User: I have a minibinder of 84 residues designed against a DUF1508 domain-containing protein from Pseudomonadota.

Target: MPATFELKTNDDNQYLFNFLNSKGELILMSSEYDNREDAVQAIKEVRTGSLMSNQIAAGKVPEGDMFFVIKDTTGSIIVKSVLYNSAMVFDNALHTVKDNACVAEIVDLTA

Starting design: MSEEELRRRLERILEELKPLADDPSVRRIYYRLRRLVRALRMTHRELKEFQPFVKEKVDGEKAEPVEIIMFQAYFLLREYRQQQ

Here is the predicted structure of the unmutated complex.
Amino acid sequence: MPATFELKTNDDNQYLFNFLNSKGELILMSSEYDNREDAVQAIKEVRTGSLMSNQIAAGKVPEGDMFFVIKDTTGSIIVKSVLYNSAMVFDNALHTVKDNACVAEIVDLTA
Amino acid sequence: MSEEELRRRLERILEELKPLADDPSVRRIYYRLRRLVRALRMTHRELKEFQPFVKEKVDGEKAEPVEIIMFQAYFLLREYRQQQ
Repeated sequence: MPATFELKTNDDNQYLFNFLNSKGELILMSSEYDNREDAVQAIKEVRTGSLMSNQIAAGKVPEGDMFFVIKDTTGSIIVKSVLYNSAMVFDNALHTVKDNACVAEIVDLTA
Repeated sequence: MSEEELRRRLERILEELKPLADDPSVRRIYYRLRRLVRALRMTHRELKEFQPFVKEKVDGEKAEPVEIIMFQAYFLLREYRQQQ
């Protein structure tokens, strides 16, 4: 099973997407969009941003866990990763995104 | 998560934001988050009205750390709202 973007709606009819690895594990979560076209555009920007090291930034929560974000070309954050408590698992997740997000297909769950 | 737990976690985020609030635009964001944290009741409307401010663009040297901190607040608020 390849890595995928899942396009979904929430209870307020807003659109959002997740990026899953080939095992179906959640890596990236988007913000919420009022229309489908903006969410799809944001997926395209994640695809290109995953290739650009200056559009990826790492951080830590106060409790110490690690995460990373991907930004668009204007510098706005598009997606945030889940939290990782191991540097090895963090590095593997980042590597997975850099290798696979640019070619990941959209699974549209909004029907 | 309870409203008290949400408030406590947002207070930690507010403390991370505080040393960056010497910039007027960050200071505005800081006070908006502080107002939400101090509300007597975090209603669905208050939480929803705050969410657009976490995407607000910050210019200058502090932009990236502030935007990352505010995105953390966004996901906490989204998690809490989904339980309502």

How does the binder sit on its target?

Expert: The structures here are generated by a model, and all effects on binding are predicted from those interfaces rather than measured.

Helix 4 of the binder makes most of the contacts. Its I68 and Q72 rest on the target's strand surface around V61, F67 and V69, while F71 and F75 cover target I77, K80, M29 and S30. Binder Y74, R78 and R81 gather around the target loop carrying E32, and binder E64 forms a salt bridge with target K71. From helix 1, R12 and E16 lie against target P62, with R12 also pairing with target E63. In helix 3, K57 hydrogen-bonds to the backbone of target T74.

User: What happens with H44→A and F71→W in the binder?

Expert: Predicted affinity increases, and this mutant becomes the working design. In helix 4, F71 touches target I77 and K80; the larger tryptophan also reaches S30, S31, I78 and V79. In helix 3, H44 only grazes target D12 and alanine makes no lasting contact, but binder K48 gains a salt bridge to D12 and Q51 a hydrogen bond to target Q14. The broader ring is a plausible cause, though the two changes are not separated.

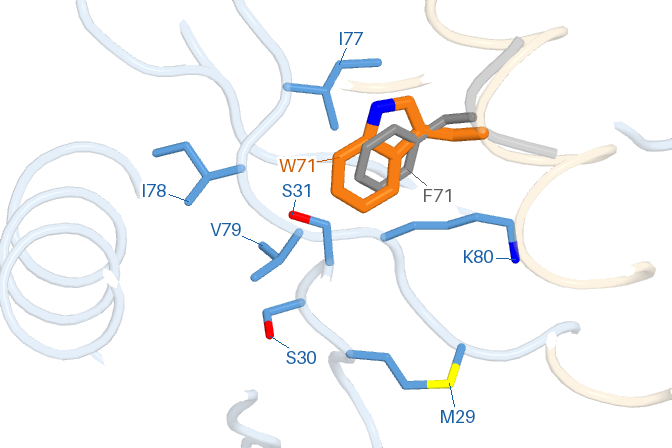
F71→W near target S31, I77 and K80, with the old side chain gray, the new one orange and target residues blue. In every panel, a dashed line is a polar contact in that particular model; a bond that most other predictions lack is treated as absent in the text.

User: And R9→Q with E67→D?

Expert: Predicted affinity decreases sharply, and no reliable pose emerges. R9 in helix 1 hardly reaches target E63, whereas E67 in helix 4 lies against target I77. Aspartate keeps the charge but may be too short for that contact; R9→Q could also contribute.

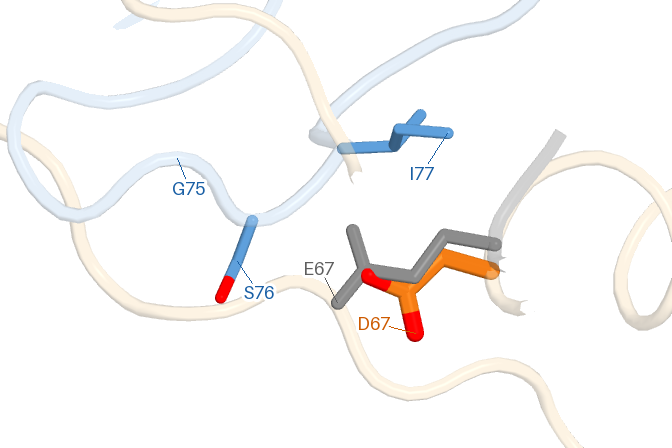
E67→D overlaid on the earlier pose, near target G75, S76 and I77.

User: What about K18→E, I68→K and Q72→V?

Expert: These bring a large increase in predicted affinity, and all three are carried forward. I68 touches target F67; lysine lies along both F67 and V69 and hydrogen-bonds to the backbone of target A58. V72 keeps glutamine's contacts with target V61 and F67, presenting a nonpolar group to nonpolar partners. Position 18 stays clear of the target. Binder R78 gains a salt bridge to target E32 as R81 loses one. The helix 4 changes seem the likelier contributors, but neither is isolated.

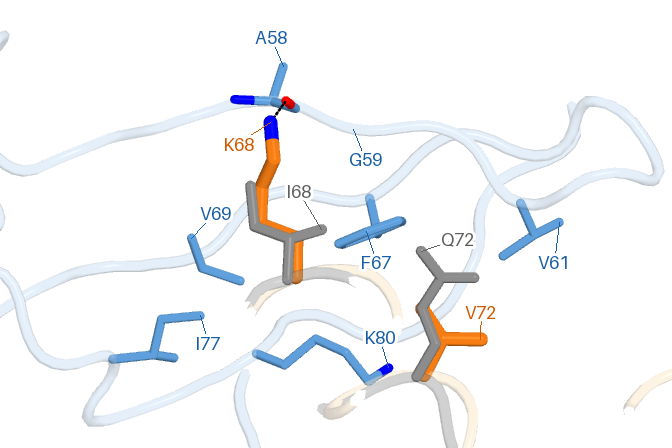
I68→K and Q72→V near target A58, V61, F67 and V69.

User: What does Y74→F do?

Expert: It decreases predicted affinity greatly, leaving the pose uncertain. Y74 in helix 4 rests against target E32 and hydrogen-bonds to it. Phenylalanine lacks only the hydroxyl, which suggests that this bond matters and a ring alone is insufficient.

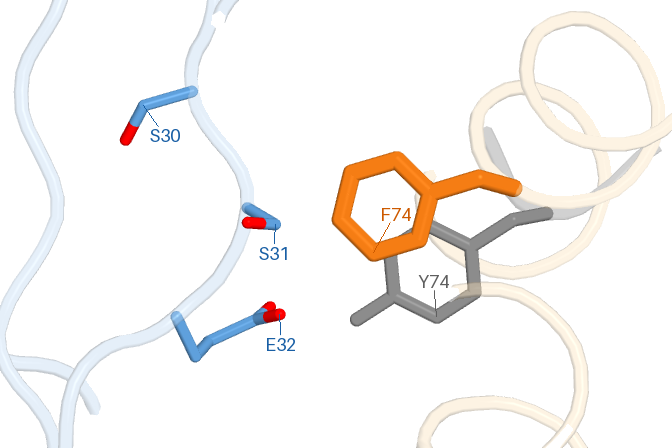
Y74→F overlaid on the earlier pose, near target S30, S31 and E32.

User: How about R12→W with Q51→H?

Expert: Predicted affinity decreases steeply, with no dependable placement on the target. Binder R12 lies on target P62 and hydrogen-bonds to its backbone, while Q51 bonds to target Q14 and touches E32. Rigid rings may be unable to reproduce what these flexible polar side chains do.

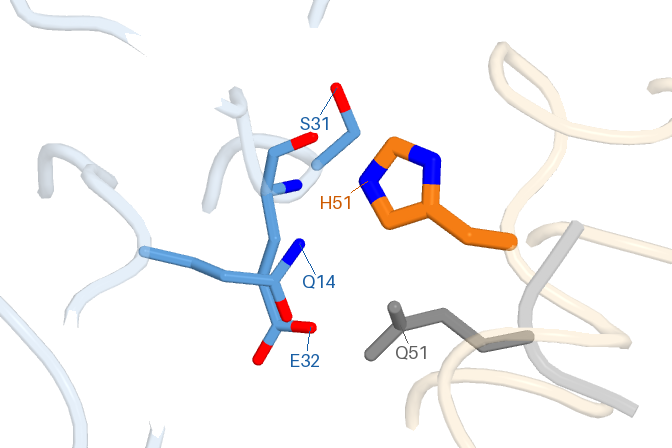
Q51→H near target Q14, S31 and E32.

User: And R12→K, K48→D and R78→K?

Expert: There is a large decrease in predicted affinity, and the pose is unresolved. Binder R12 bonds to the backbone of target P62; R78 bonds to that of target S30 and pairs with E32. Lysine keeps their charge but lacks arginine's broad hydrogen-bonding head. K48→D also puts an acid near target D12, so the causes cannot be separated.

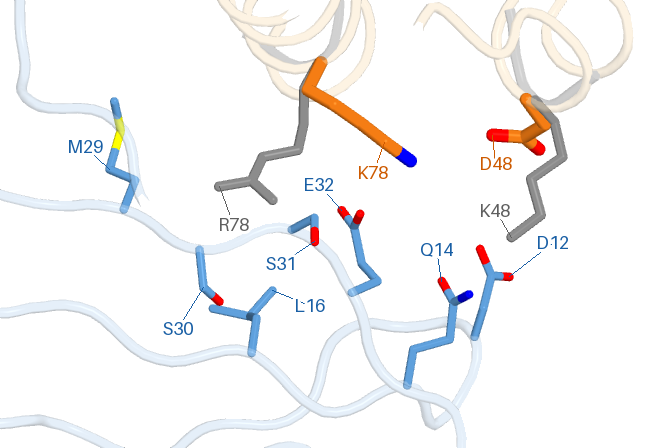
R78→K and K48→D overlaid on the earlier pose, near target D12, Q14, S30 and E32.

User: What about F75→N with R78→F?

Expert: Predicted affinity decreases heavily, and the model cannot settle on a pose. Asparagine offers little nonpolar surface where binder F75 covers target M29 and K80. Phenylalanine at 78 can form neither of arginine's polar links to target S30 and E32. Either loss could be responsible.

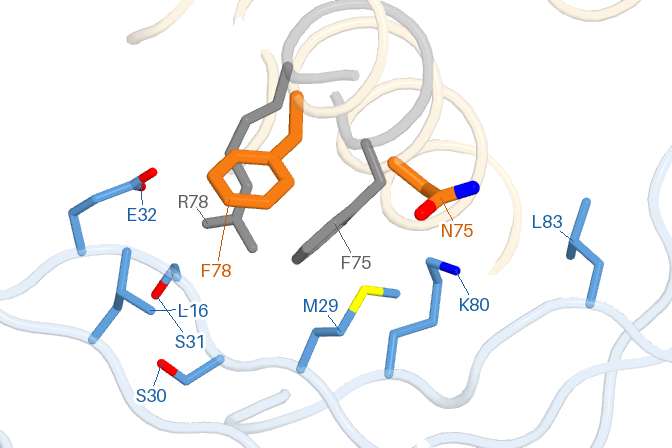
F75→N and R78→F overlaid on the earlier pose, near target M29, S30, E32 and K80.

User: What does K48→R do?

Expert: Predicted affinity decreases by a wide margin. In the working design, K48 only brushes target D12 and Q14. Arginine holds no lasting contact, and binder Y74 picks up one with target S31. These small differences do not explain the result.

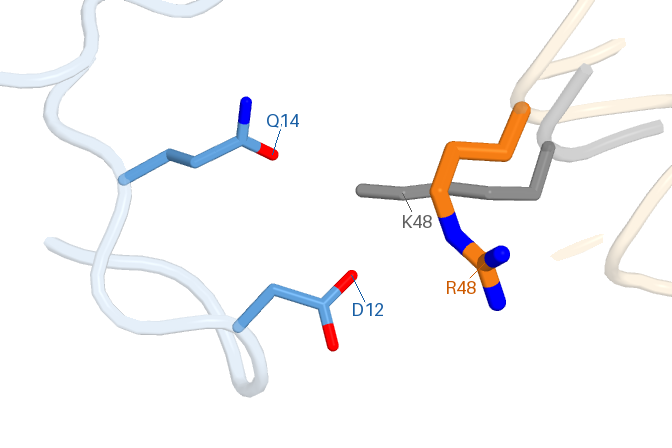
K48→R near target D12 and Q14.

User: And E64→R with R78→Q?

Expert: The pair decreases predicted affinity strongly and yields no trustworthy pose. Binder E64 pairs with target K71, so arginine there would bring like charges together. Glutamine at 78 removes the charge facing target E32. Two salt bridges are at stake, and both may matter.

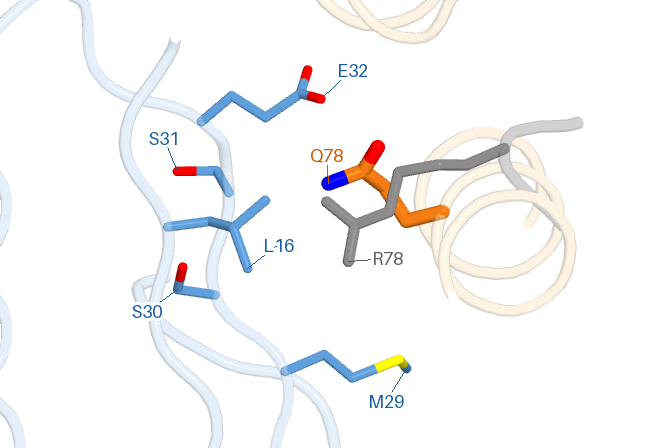
R78→Q near target M29, S30 and E32.

User: How about I13→L with F75→I?

Expert: Predicted affinity decreases markedly, and the placement is doubtful. I13 in helix 1 touches target P62, and F75 covers target M29 and K80. Both replacements remain hydrophobic, so shape may be the issue, perhaps the loss of the flat ring at 75.

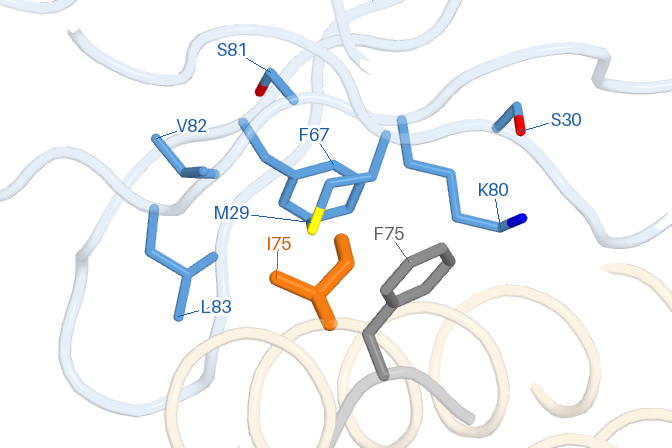
F75→I near target M29, F67 and K80.

User: What happens with R12→L and E16→D?

Expert: A large decrease in predicted affinity follows, without a credible pose. Both binder residues lie against target P62. Leucine cannot make arginine's hydrogen bond to that backbone, and aspartate has less reach than glutamate, so either might loosen helix 1.

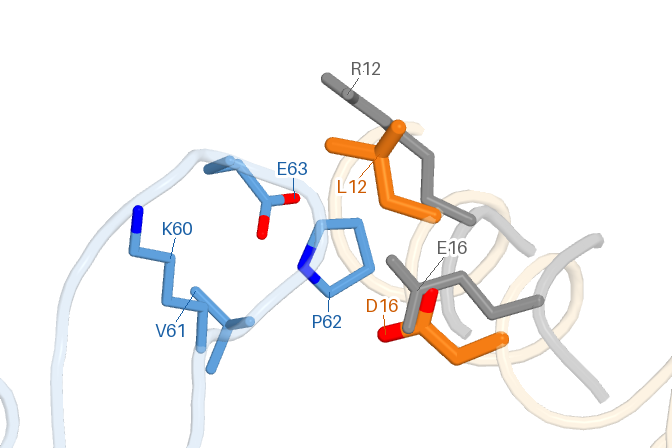
R12→L and E16→D overlaid on the earlier pose, near target P62 and E63.

User: And K68→S with W71→F?

Expert: Predicted affinity decreases substantially, and the binder shifts. Serine gives up lysine's contacts with target A58, F67 and V69, merely skimming I77. Phenylalanine keeps only I77 of the target patch that tryptophan covers. Binder E16 also leaves target P62. Smaller side chains at both positions probably anchor helix 4 less well.

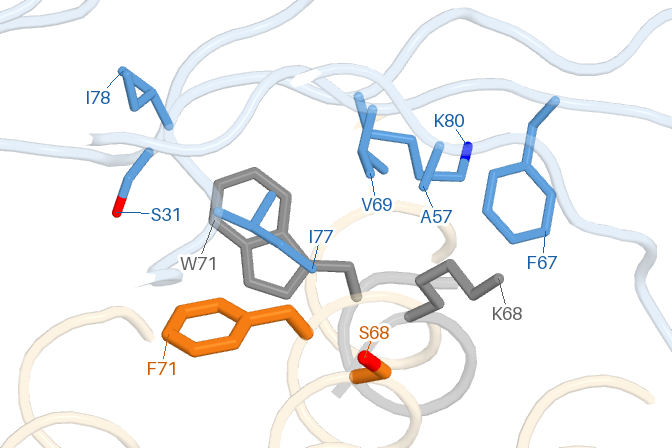
W71→F and K68→S near target S31, F67, I77 and K80.

User: What about K68→V with R78→D?

Expert: Here predicted affinity decreases sharply, and the pose cannot be pinned down. Valine lacks lysine's length and its ability to bond to the backbone of target A58. Aspartate at 78 sets a negative charge beside target E32, where repulsion is likely.

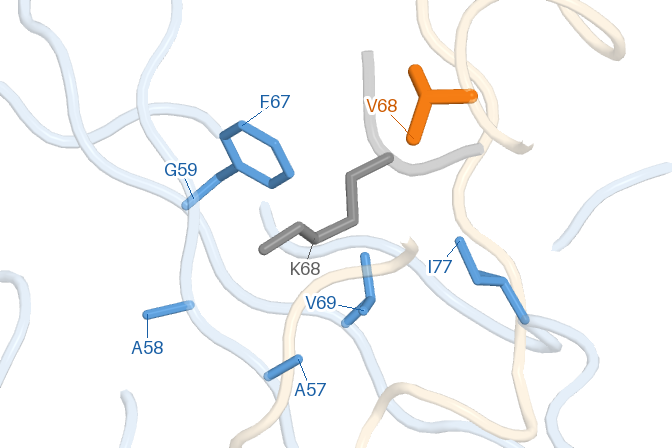
K68→V overlaid on the earlier pose, near target A58, F67 and V69.

User: How about K68→F with V72→Q?

Expert: Predicted affinity decreases a great deal, and the binder repositions. F68 still touches target F67 but loses V69 and the bond to A58. Q72 holds neither of valine's target partners, V61 and F67. Glutamine reaches both in the starting design, so its loss of contact may reflect the new pose.

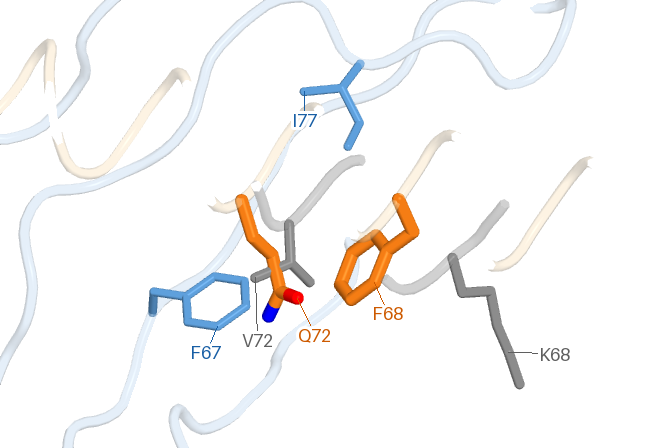
K68→F and V72→Q near target F67 and I77, with the old binder overlaid on the new pose.

User: What does Q51→L do?

Expert: It decreases predicted affinity, though less severely. Leucine cannot make glutamine's hydrogen bond to target Q14 and also loses contact with E32. The binder moves, gaining a salt bridge from R45 to target D34 but losing K68's bond to target A58. A polar group at 51 seems to help hold the pose.

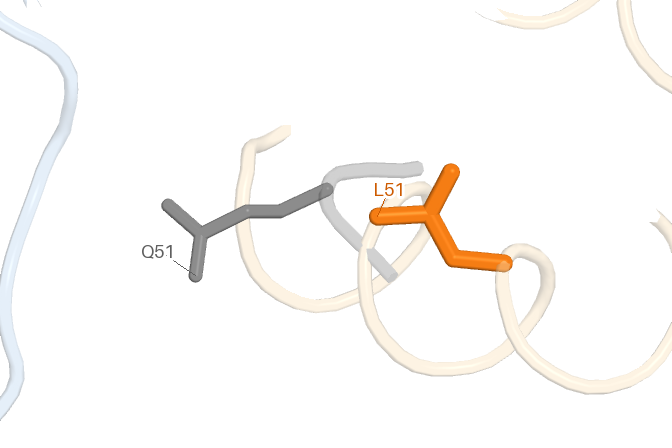
Q51→L, with the old binder overlaid on the new pose and no target residue near enough to draw.

User: And R41→K, K48→R and Y74→F?

Expert: Predicted affinity decreases greatly, with no convincing pose. R41, in a binder loop, has no lasting target contact. The other two changes each cause a large predicted decrease alone, and Y74 again loses the hydroxyl facing target E32. Nothing separate can be learned about R41→K.

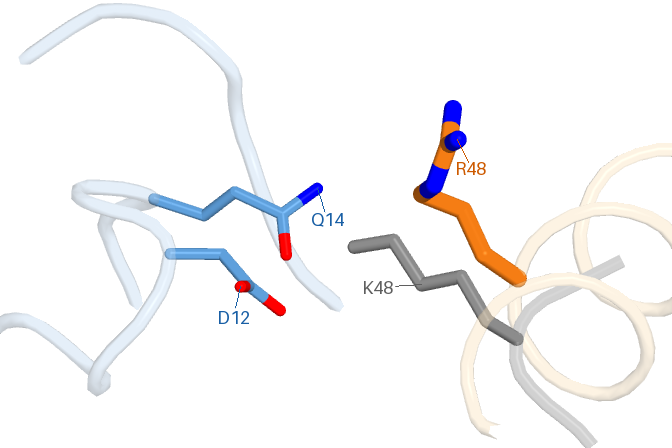
K48→R overlaid on the earlier pose, near target D12 and Q14.

User: What about I13→N?

Expert: Predicted affinity increases greatly, making this mutant the working design. Isoleucine rests on target P62, whereas asparagine scarcely touches it, so the local contact does not explain the gain. Elsewhere, binder R12 meets target E63, A44 meets target E32, and K48 bonds to the E32 backbone, while Q51 and K55 lose hydrogen bonds to the target. The benefit may come indirectly from this rearrangement.

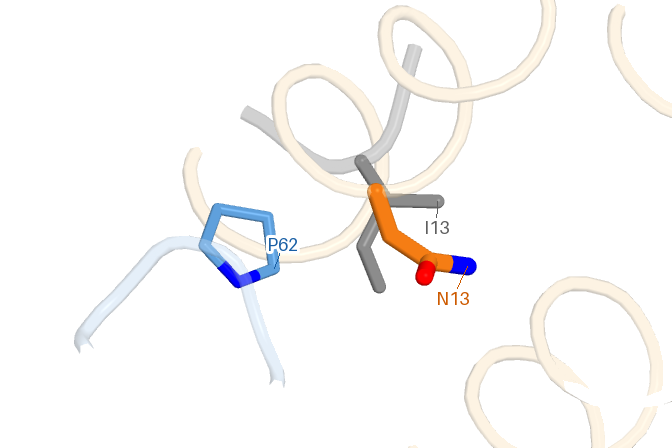
I13→N beside target P62.

User: How about E16→V?

Expert: Predicted affinity decreases steeply, and the pose becomes unreliable. Binder E16 lies against target P62. Valine might seem suited to proline, but like the aspartate tried earlier it is shorter than glutamate, so reach may matter here.

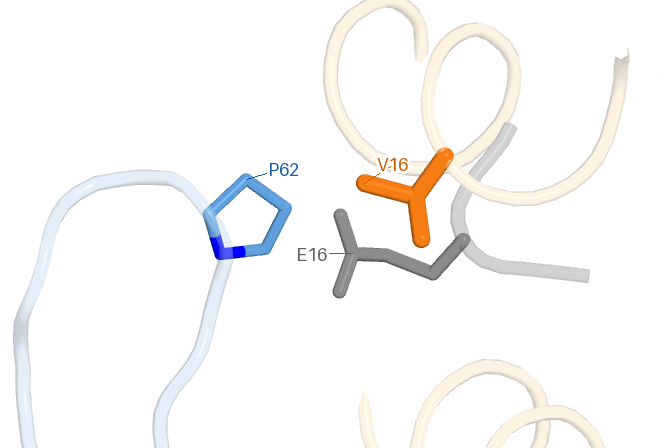
E16→V beside target P62.

User: And K48→R with P52→R?

Expert: Predicted affinity increases, and both changes join the working design. K48 now bonds to the backbone of target E32 and touches Y33; arginine keeps that bond and trades the Y33 contact for a salt bridge with target D34. Position 52 has no lasting target contact either way, though removing proline may alter helix 3. K48→R alone lowers predicted affinity in the earlier design, so its value here may depend on the rearrangement after I13→N, on P52→R, or on both.

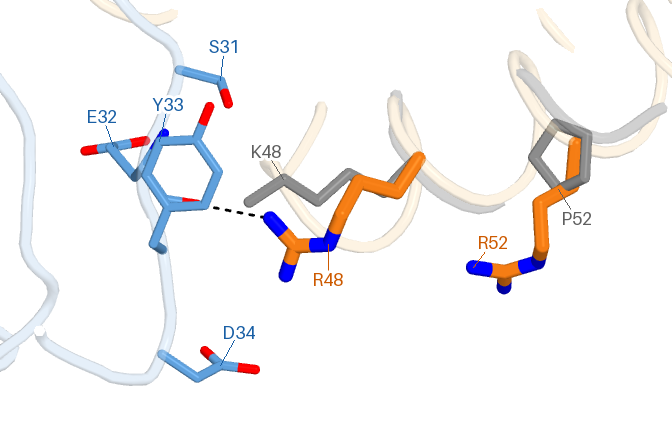
K48→R and P52→R near target E32, Y33 and D34.

User: Which design comes out best overall?

Expert: That last mutant does, with a confidently modelled interface and a large increase in predicted affinity over the start. It carries I13→N, K18→E, H44→A, K48→R, P52→R, I68→K, F71→W and Q72→V.

Final design: MSEEELRRRLERNLEELEPLADDPSVRRIYYRLRRLVRALRMTARELREFQRFVKEKVDGEKAEPVEKIMWVAYFLLREYRQQQ

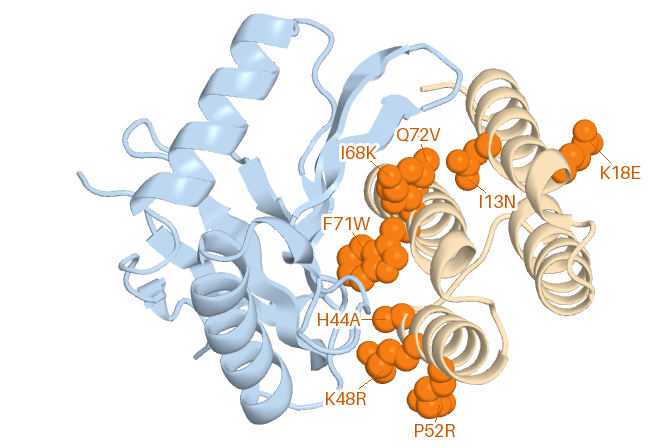
The final complex, with the target pale blue, the binder pale orange and side chains that differ from the start as orange spheres.

User: So what does this target want from a binder?

Expert: The predictions favor a helix 4 that matches nonpolar strand surface with shape. That means a broad W71 across target I77 to K80, an aromatic F75 on target M29 and K80, a compact V72 on target V61 and F67, and a long K68 reaching the backbone of target A58. Most of this evidence comes from combined changes.

Around the acidic target loop at E32 and D34, they favor hydrogen-bond donors and positive charge: the hydroxyl of binder Y74, arginines at 45, 78 and 81, and R48 in the final setting. Binder E64 complements target K71, E67 meets target I77, and Q51 is best left polar. In helix 1, long R12 and E16 suit the target's P62 and E63 loop, with asparagine preferred over isoleucine at 13.

The predictions argue against removing the Y74 hydroxyl, shortening E16, shrinking the rings at 71 and 75, or placing like charges opposite target E32 and K71. Every mutant that replaces R12 or R78 fares much worse, although always alongside other changes.